Tuning a helical minibinder against an Sce7726 family protein

This site mixes exposed hydrophobic side chains, including a tryptophan and a methionine, with acidic and basic groups. A binder has to cover the greasy parts without stranding nearby charges away from water or a partner. The target is an Sce7726 family protein from Gammaproteobacteria, possibly just one domain of it, and the binder has 87 residues.

Target sequence: MNDPDIRQLLISRLGKRKSFANERLLEEVALQNGVIRADVVYCSNKLECFEIKSHNDSLKRLVSQGWQYEQSFDLVTLVCATKHLSPALDMIPEWWGLIEVTKSGALKSIRRAKSNPNISISGMVDALTNDESKQFLTSIGHGTGISRLSHSQLRTKIQEVATIASLRQWILNTLPKRKATWKPSIRSRLAQELQLVY

Starting binder: MEEFLKKLQKDKRYRKLMRRFRKDYRDFLKELKKQGLSSEERREQEKQSLFFILRVLAQSNPEAQEYLKKNGFSDELFRKFRKVIFQ

Co-folded model of the target and the binder:
């Protein structure tokens, strides 16, 4: 079973949640200035990341993805083909969730994700674009003199004036707006292909 | 922490896992060079990704977990563990 098939199964399963809202589901989300691309993100009351490893994938980027996910997401769940279960259990943090894609094409929950113990304002800011960070600062009364600030300067400013709770809520309401203005899944796929060239 | 690092080198329960992490970290470093990061940004990524590996390895060792909670991932520990993972 390939990645698009697993993705469809995962999205269908998320769609069965009592509180599911399609506008809060995103695919191929570019974060950290394009350093990472999250396969599926769901913006419930927590920022949920689902990483997909199909039968044809390897686990070789798990280290880089793992560190980077710990910066930004409240919940991280690995969704992987059966062959990856044993090695994944040894290589991921205990707080990550794990879902098996069985040979028959079913999703089997191995364990639920727990809340990220390492969440930080600095990491959460990396989930936002510079424009989104400026919009956040403006919304909390700190919009003066920020138009030319770099990403690093915006992060520092937000760390000085925001709480984790306020920033989380902003991110949960801001990421869905990306769907309304453009199709990040198409651009993210093209960026992924171009990364192999660049 | 010294005793845990010795276990990672000598105890065969960790041998296969250490080989997997060594390969993954080496591949990560190669990809990191391609990203056009400053020297400071690259070093931070190298340190934090290695710290992630050590936290995962330490999950089964309460004393190592407690040490990392209390002391974090100092430059000294980074250098020591880097040597351990590449041996």
């Amino acid at each position: 079973m390939n990645d698009p098939d697993i993705r469809q199964l995962l999205i269908s399963r998320l769609g069965k949640r009592k509180s599911f809202a399609n506008e809060r589901l995103l695919e191929e989300v570019a974060l950290q200035n394009g350093v990472i691309r999250a396969d599926v993100v769901y913006c419930s009351n927590k920022l949920e990341c689902f990483e997909i490893k199909s039968h044809n994938d390897s686990l070789k980027r798990l280290v880089s993805q793992g560190w980077q996910y710990e910066q930004s997401f409240d919940l991280v769940t690995l969704v992987c083909a059966t062959k990856h279960l044993s090695p994944a259990l040894d290589m991921i943090p205990e707080w990550w969730g794990l879902i098996e894609v069985t040979k028959s094409g079913a999703l089997k929950s191995i364990r639920r994700a727990k809340s990220n113990p390492n969440i930080s304002i600095s990491g959460m800011v990396d989930a936002l674009t510079n424009d989104e960070s400026k919009q956040f600062l403006t919304s909390i009364g700190h919009g003066t003199g920020i138009s030319r600030l770099s990403h690093s300067q915006l992060r520092t400013k937000i760390q000085e004036v925001a709480t984790i709770a306020s920033l989380r809520q902003w991110i949960l309401n801001t990421l869905p707006k990306r769907k309304a203005t453009w199709k990040p899944s198409i651009r993210s796929r093209l960026a992924q292909e171009l990364q192999l060239v660049y | 922490m010294e005793e845990f690092l010795k276990k990672l080198q000598k105890d065969k329960r960790y041998r296969k896992l250490m080989r997997r992490f060594r390969k993954d970290y080496r591949d990560f470093l190669k990809e990191l060079k391609k990203q056009g990061l400053s020297s400071e940004e690259r070093r931070e990524q190298e340190k934090q990704s290695l710290f992630f590996i050590l936290r995962v390895l330490a999950q089964s060792n309460p004393e190592a977990q407690e040490y990392l909670k209390k002391n974090g991932f100092s430059d000294e520990l980074f250098r020591k563990f880097r040597k351990v993972i590449f041996q």

All structures and binding effects here are computed, not measured, and may be mistaken.

The binder meets the target with its second helix (including positions 17 to 35) and its third (including 45 to 59). Each variant is built on and compared with the template, meaning the best design so far. Target residues are always labelled as such, and all others belong to the binder.

1. The swaps are D24L, D27Q and R55E. D24 rests against target K60 and V63, D27 grazes target K60, and R55 forms a salt bridge with target E70. The binder bearing these swaps is predicted to stick far worse than the template. No reliable pose emerges. Facing target E70 with another acid is a plausible cause, though two negative charges near target K60 also disappear.

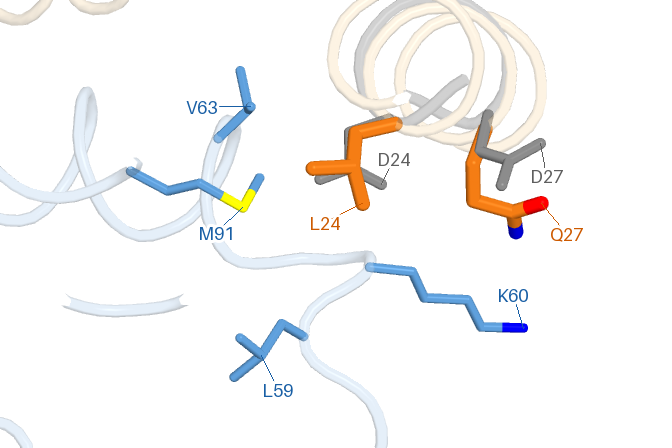
D24L and D27Q laid onto the template's pose near target K60, V63 and M91, with old side chains gray, new ones orange and target residues blue. Throughout, dashed lines are the polar contacts of just the one model drawn; the text follows the consensus of the predictions, so the two can differ.

2. Here the swaps are F28M, Q35F and F52N. F28 lies on target S64, Q35 brushes target V35, and F52 covers target V63, G66, W67 and P93. Introduced together, they are a large setback for predicted binding. The model cannot place the binder with confidence. Small, polar asparagine seems a poor cover for the patch under F52, but its effect is not isolated.

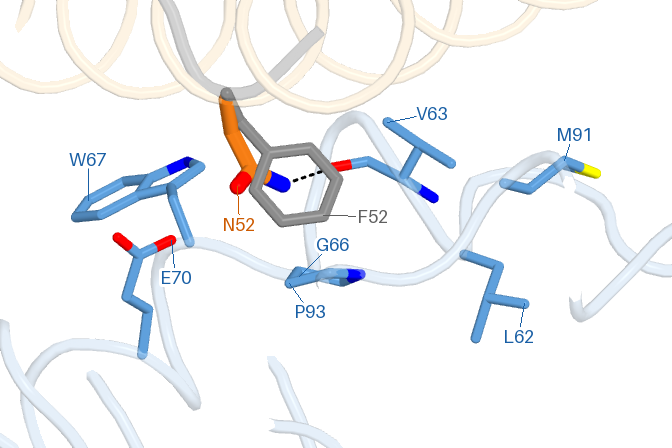
F52N with target V63, G66, W67 and P93.

3. This variant combines D24E, V56T and Q59R. D24 touches target K60 and V63, and V56 sits on target M91, I92 and P93. Q59 lies along target P93 and E94, hydrogen bonding to the backbone of target I92 and E94. The computed change in binding is a large decrease, with no dependable pose. Threonine brings a hydroxyl into a greasy contact, and arginine may fit the backbone poorly despite the acid nearby.

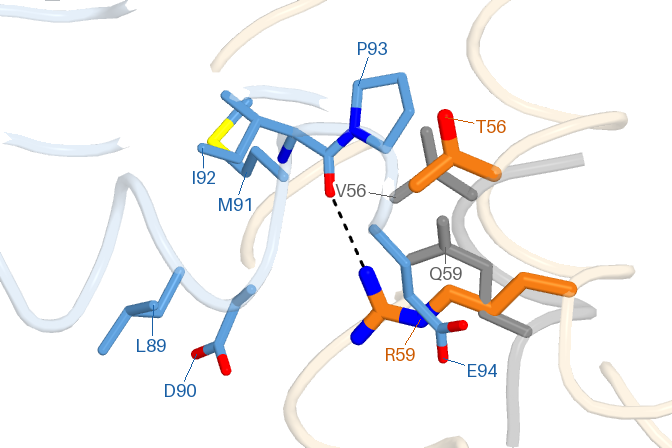
Q59R and V56T beside target M91, I92, P93 and E94.

4. The swaps are F28L, Q45L and Q48I. F28 contacts target S64, while both glutamines lean on target W67, with Q45 also hydrogen bonding to it. The variant is expected to bind much less strongly, and its position is uncertain. Aliphatic side chains cannot make that hydrogen bond, so extra grease around the tryptophan may be a poor trade. Losing the F28 ring could also matter.

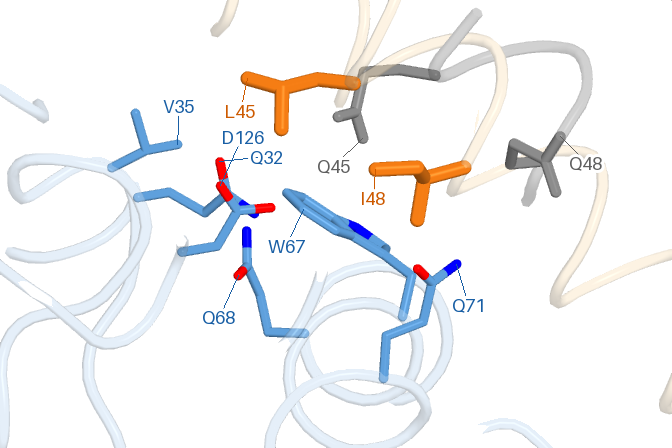
Q45L and Q48I around target W67, Q68 and Q71.

5. R20E, Q48E and R55E go in together. R20 lies against target P87 and M91, Q48 against target W67, and R55 pairs with target E70. This binder is modelled as sticking far worse than the template, without a trustworthy pose. Repulsion is a reasonable guess, since the swaps add negative charge to a face that approaches target E70 and D90.

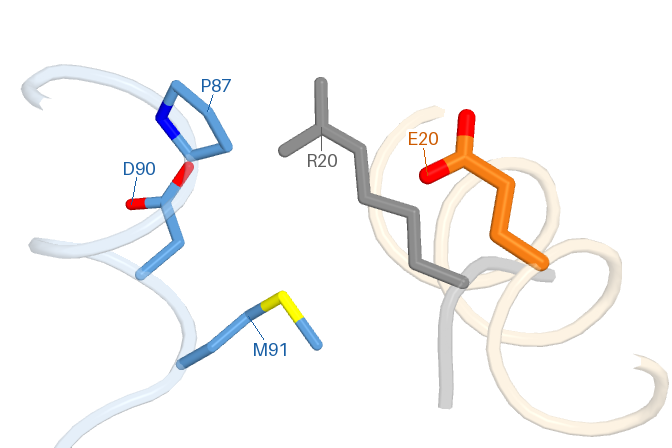
R20E laid onto the template's pose near target P87, D90 and M91.

6. The pair here is F28S and Q59F. F28 rests on target S64, and Q59 hydrogen bonds to the backbone of target I92 and E94. For predicted binding, the pair is a major setback. S28 hardly reaches target S64, and F59 leans on target E94 without those hydrogen bonds. A new salt bridge from R20 to target D90 apparently cannot offset the lost packing and polar contacts.

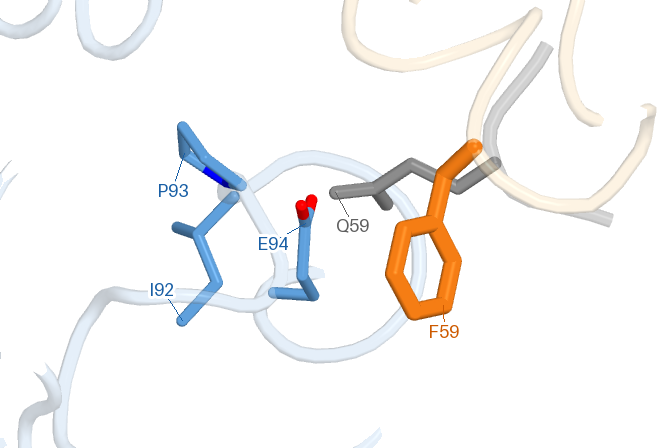
Q59F against target I92, P93 and E94.

7. The swaps are D24N, F52M and V56F. D24 meets target K60 and V63, F52 spans target V63, G66, W67 and P93, and V56 contacts target M91 through P93. Computed binding falls sharply, and no convincing pose is found. Positions 52 and 56 stay hydrophobic, so shape may be the trouble: one loses a flat ring while the other gains a bulky one.

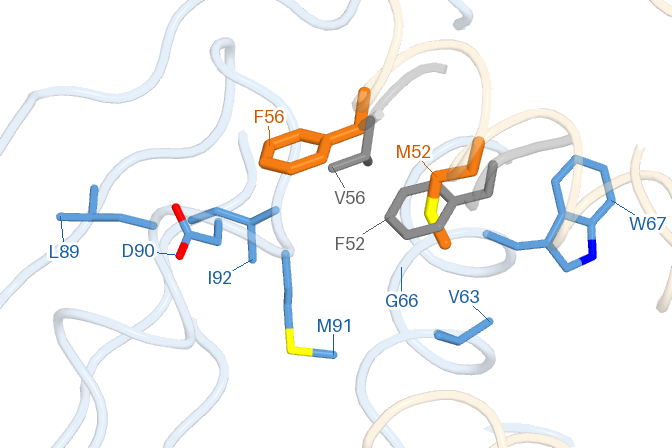
F52M and V56F laid onto the template's pose near target V63, W67, M91 and I92.

8. This variant carries R13K, Q35R and V56I. R13 has no steady target contact, Q35 skims target V35, and V56 sits on target M91, I92 and P93. The variant is predicted to bind more strongly, and it becomes the template with all three swaps. I56 keeps valine's partners, while K13 and R35 make no lasting contact. Isoleucine's extra carbon may fill the space better, although the swaps are not tested separately.

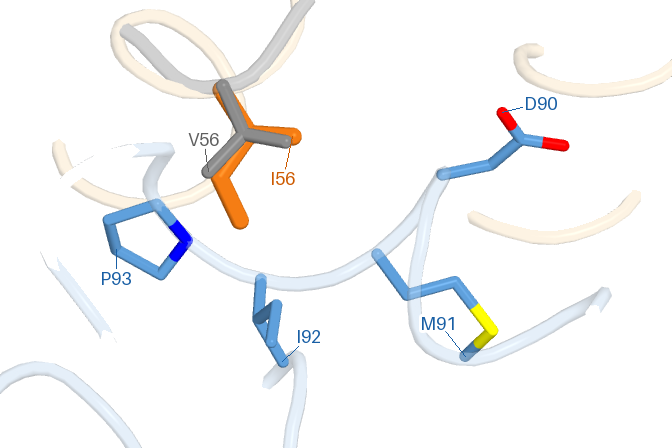
V56I against target M91, I92 and P93.

9. The swaps are L17A and Q48K. L17 rests on target D90, and Q48 on target W67. The binder bearing them should stick worse than the template, according to the model. K48 still lies on the tryptophan, but A17 no longer reaches the target, and F52 loses a contact with target W96 that it has in this template. Reduced packing is a likely explanation.

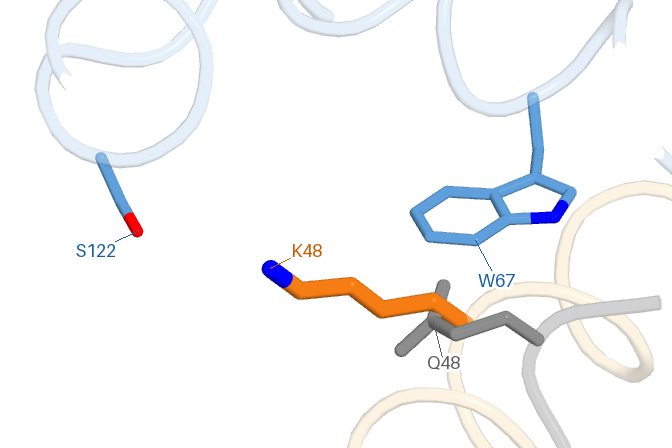
Q48K near target W67 and S122.

10. F52I is paired with R55Y. F52 now touches target V63, G66, W67, E70, P93 and W96, and R55 bridges to target E70. Introduced into this binder, they are a severe setback for predicted binding, leaving no reliable pose. Branched isoleucine probably cannot spread as the ring does, and tyrosine cannot replace the charge.

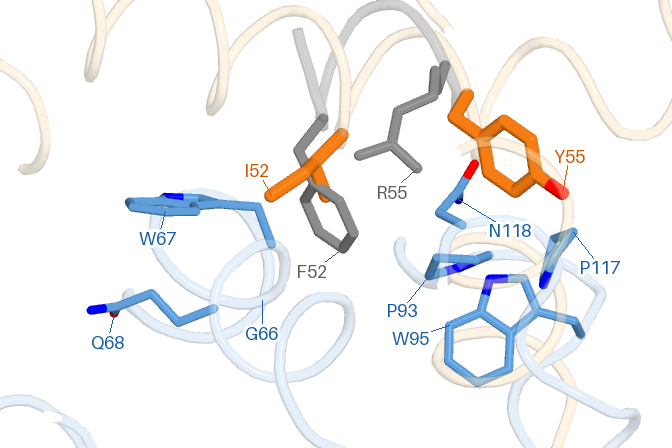
F52I and R55Y laid onto the template's pose near target G66, W67 and P93.

11. The swaps are D24Q and Q59E. D24 touches target K60, while Q59 lies on target P93 and E94 and bonds to the latter's backbone. The predicted change in binding is essentially none, so the template stays. Q24 hydrogen bonds to the backbone of target L59, L62 and V63. E59 keeps glutamine's contacts but puts a negative charge beside target E94. A gain and a penalty may cancel, or both may be small.

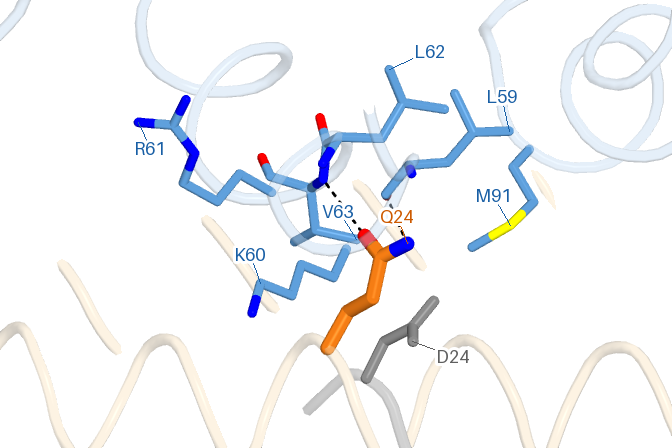
D24Q among target L59, K60, L62, V63 and M91.

12. This variant has F52L and R55M. F52 covers the patch around target W67 and P93, and R55 pairs with target E70. It is expected to bind far less strongly, and the model settles on no clear pose. Ring and salt bridge are again removed together, so either loss could be responsible.

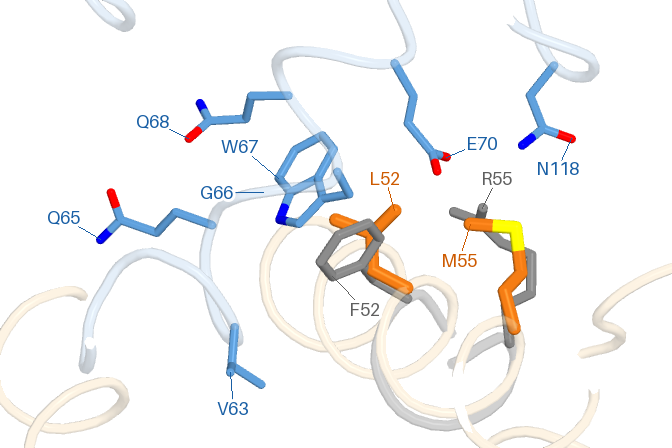
F52L and R55M laid onto the template's pose near target V63, W67 and E70.

13. The swaps are D24N and Q48F. D24 contacts target K60, and Q48 contacts target W67. This binder is predicted to stick worse than the template. N24 touches target K60 and V63, F48 lies on the tryptophan, and R35 picks up target V35. These contacts do not explain the drop, though losing an acid near target K60 and R61 might contribute.

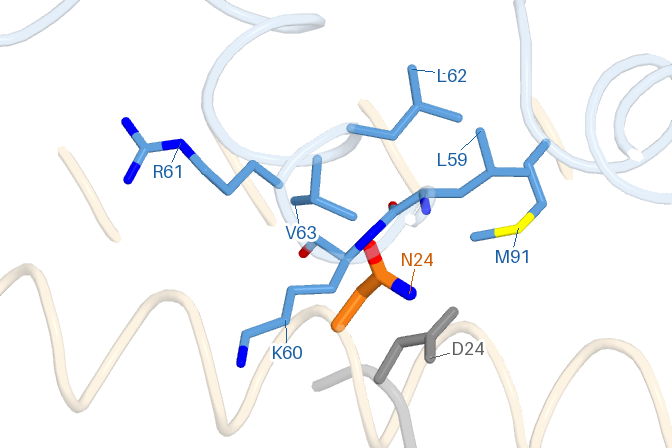
D24N near target K60, R61 and V63.

14. Q45A is combined with F52L. Q45 leans on target W67, and F52 extends from that tryptophan to target V63, P93 and W96. Together they are a large setback for modelled binding. A45 still touches target W67, and F28 now reaches it. L52 keeps target G66, W67 and E70 but loses target V63, P93 and W96. Since R55 is retained, this strengthens the case that the ring matters, though Q45A may share the cost.

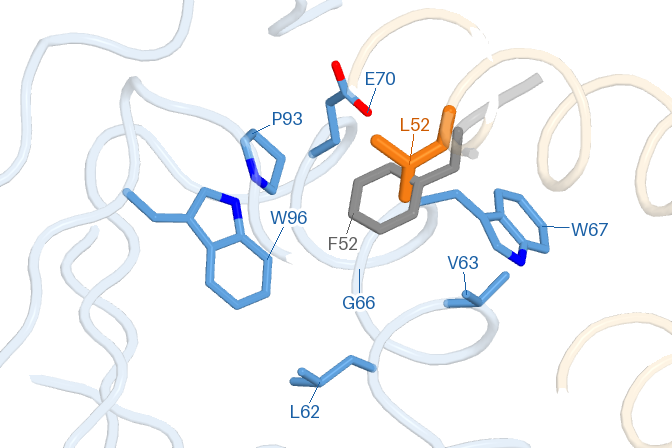
F52L with target V63, G66, W67, E70, P93 and W96.

15. The swaps are S49F and F52Y. S49 hydrogen bonds to the backbone of target S64, and F52 covers the patch from target V63 to P93. Computed binding increases, and both swaps enter the template. F49 packs against target W67, and F28 shifts onto it from target S64. Y52 keeps most of the old ring's partners and hydrogen bonds to the tryptophan's backbone, while Q65 gains a bond to target E94. Enclosing the tryptophan more fully may account for the gain.

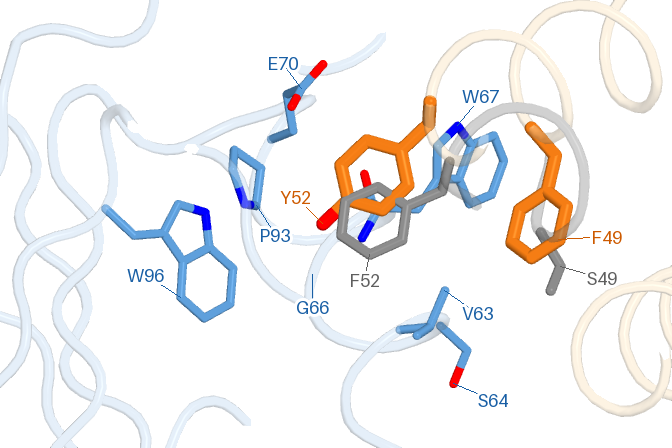
F52Y and S49F around target V63, S64, W67 and P93.

16. This variant brings K23E, F49L and I53V. K23 sits near the like charge of target K60, F49 lies on target W67, and I53 grazes target V63. It is predicted to bind about as strongly, and the template is kept. L49 still covers the tryptophan, while E23 and V53 make only glancing contacts. K13 gains a salt bridge to target D90, and the Y52 and Q65 hydrogen bonds disappear. Position 49 seems to accept hydrophobic bulk without a ring.

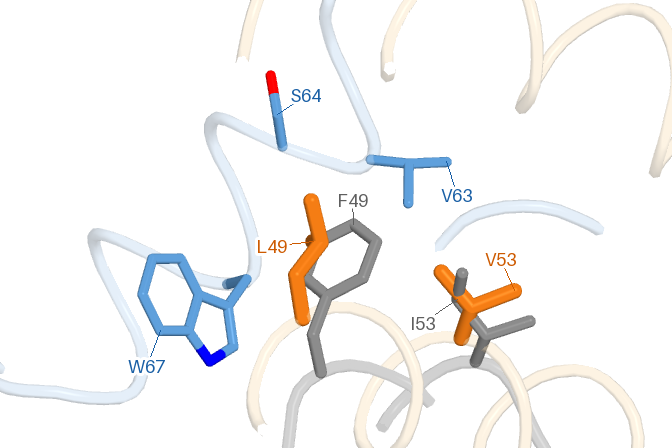
F49L and I53V near target V63, S64 and W67.

17. The swaps are R20A and Q59E. R20 lightly touches target L59, K60 and M91, and Q59 bonds to the backbone of target I92 and E94. The binder bearing them is expected to stick worse than the template. A20 loses contact, and E59 keeps only the backbone bond to target E94, close to that residue's negative charge. Q59E is tolerated in variant 11, so either trimming position 20 costs something or D24Q masks a penalty there.

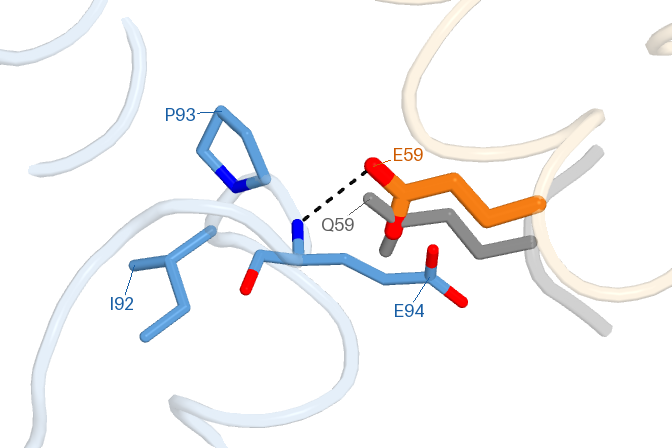
Q59E beside target I92, P93 and E94.

18. R20I goes in with E31D. R20 skims target L59, K60 and M91, and E31 has no steady contact. Introduced into this binder, they are an improvement for predicted binding, and both are kept. I20 packs against target M91, while D31 touches target V35 and forms a salt bridge with target R61. D24 also pairs with that arginine, and K13 with target D90, though Y52 loses its backbone bond. Better cover for the methionine and better charge pairing could both contribute.

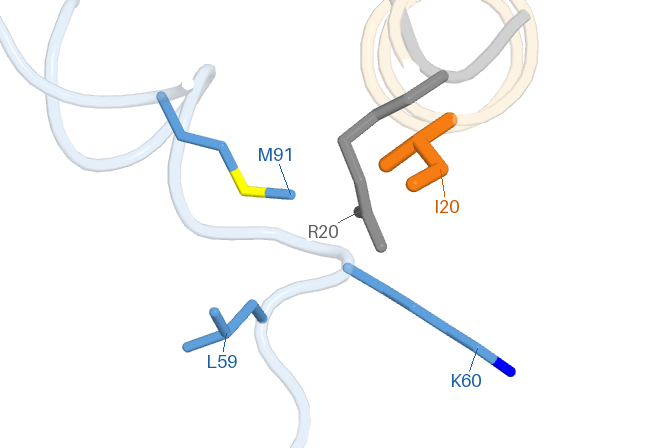
R20I near target L59, K60 and M91.

Variant 18 is the best overall, carrying R13K, R20I, E31D, Q35R, S49F, F52Y and V56I. It is predicted to bind far better than the starting design, with a confidently modelled interface.

Final binder: MEEFLKKLQKDKKYRKLMRIFRKDYRDFLKDLKKRGLSSEERREQEKQFLFYILRILAQSNPEAQEYLKKNGFSDELFRKFRKVIFQ

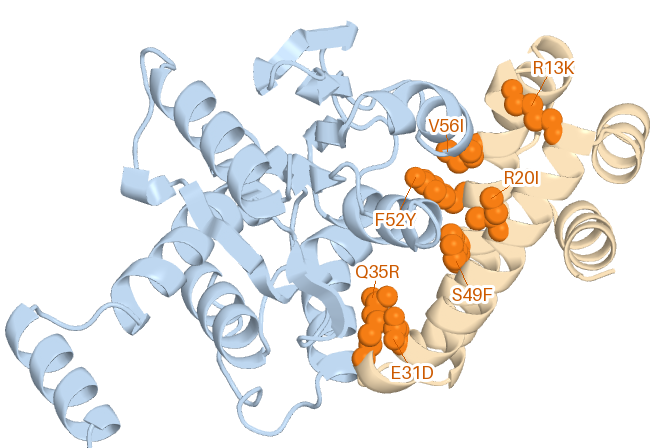
The final complex, with the target pale blue, the binder pale orange and side chains that differ from the start as orange spheres.

What does this target want? Every variant changes several positions, so these preferences are inferences. The predictions favor a hydrophobic center, with an aromatic ring at 52 spanning target V63, W67 and P93. Phenylalanine or leucine at 49 and the retained F28 help surround target W67, flanked by glutamines at 45 and 48. Around target M91, they favor isoleucine at 20 and 56, alongside L17 and F21.

At the rim, the predictions favor matched polar groups: R55 for target E70, K13 for target D90, aspartates at 24 and 31 for target R61, and Q59 for the backbone of target I92 and E94. The final model also pairs R35 with target D126 and E41 with target R155, though neither bridge is tested on its own.

The swaps to avoid are those seen only in variants with weaker predicted binding: nonaromatic residues at 28 or 52, replacements for Q45, Q48 or R55, threonine or phenylalanine at 56, arginine or phenylalanine at 59, alanine at 17, and alanine or glutamate at 20.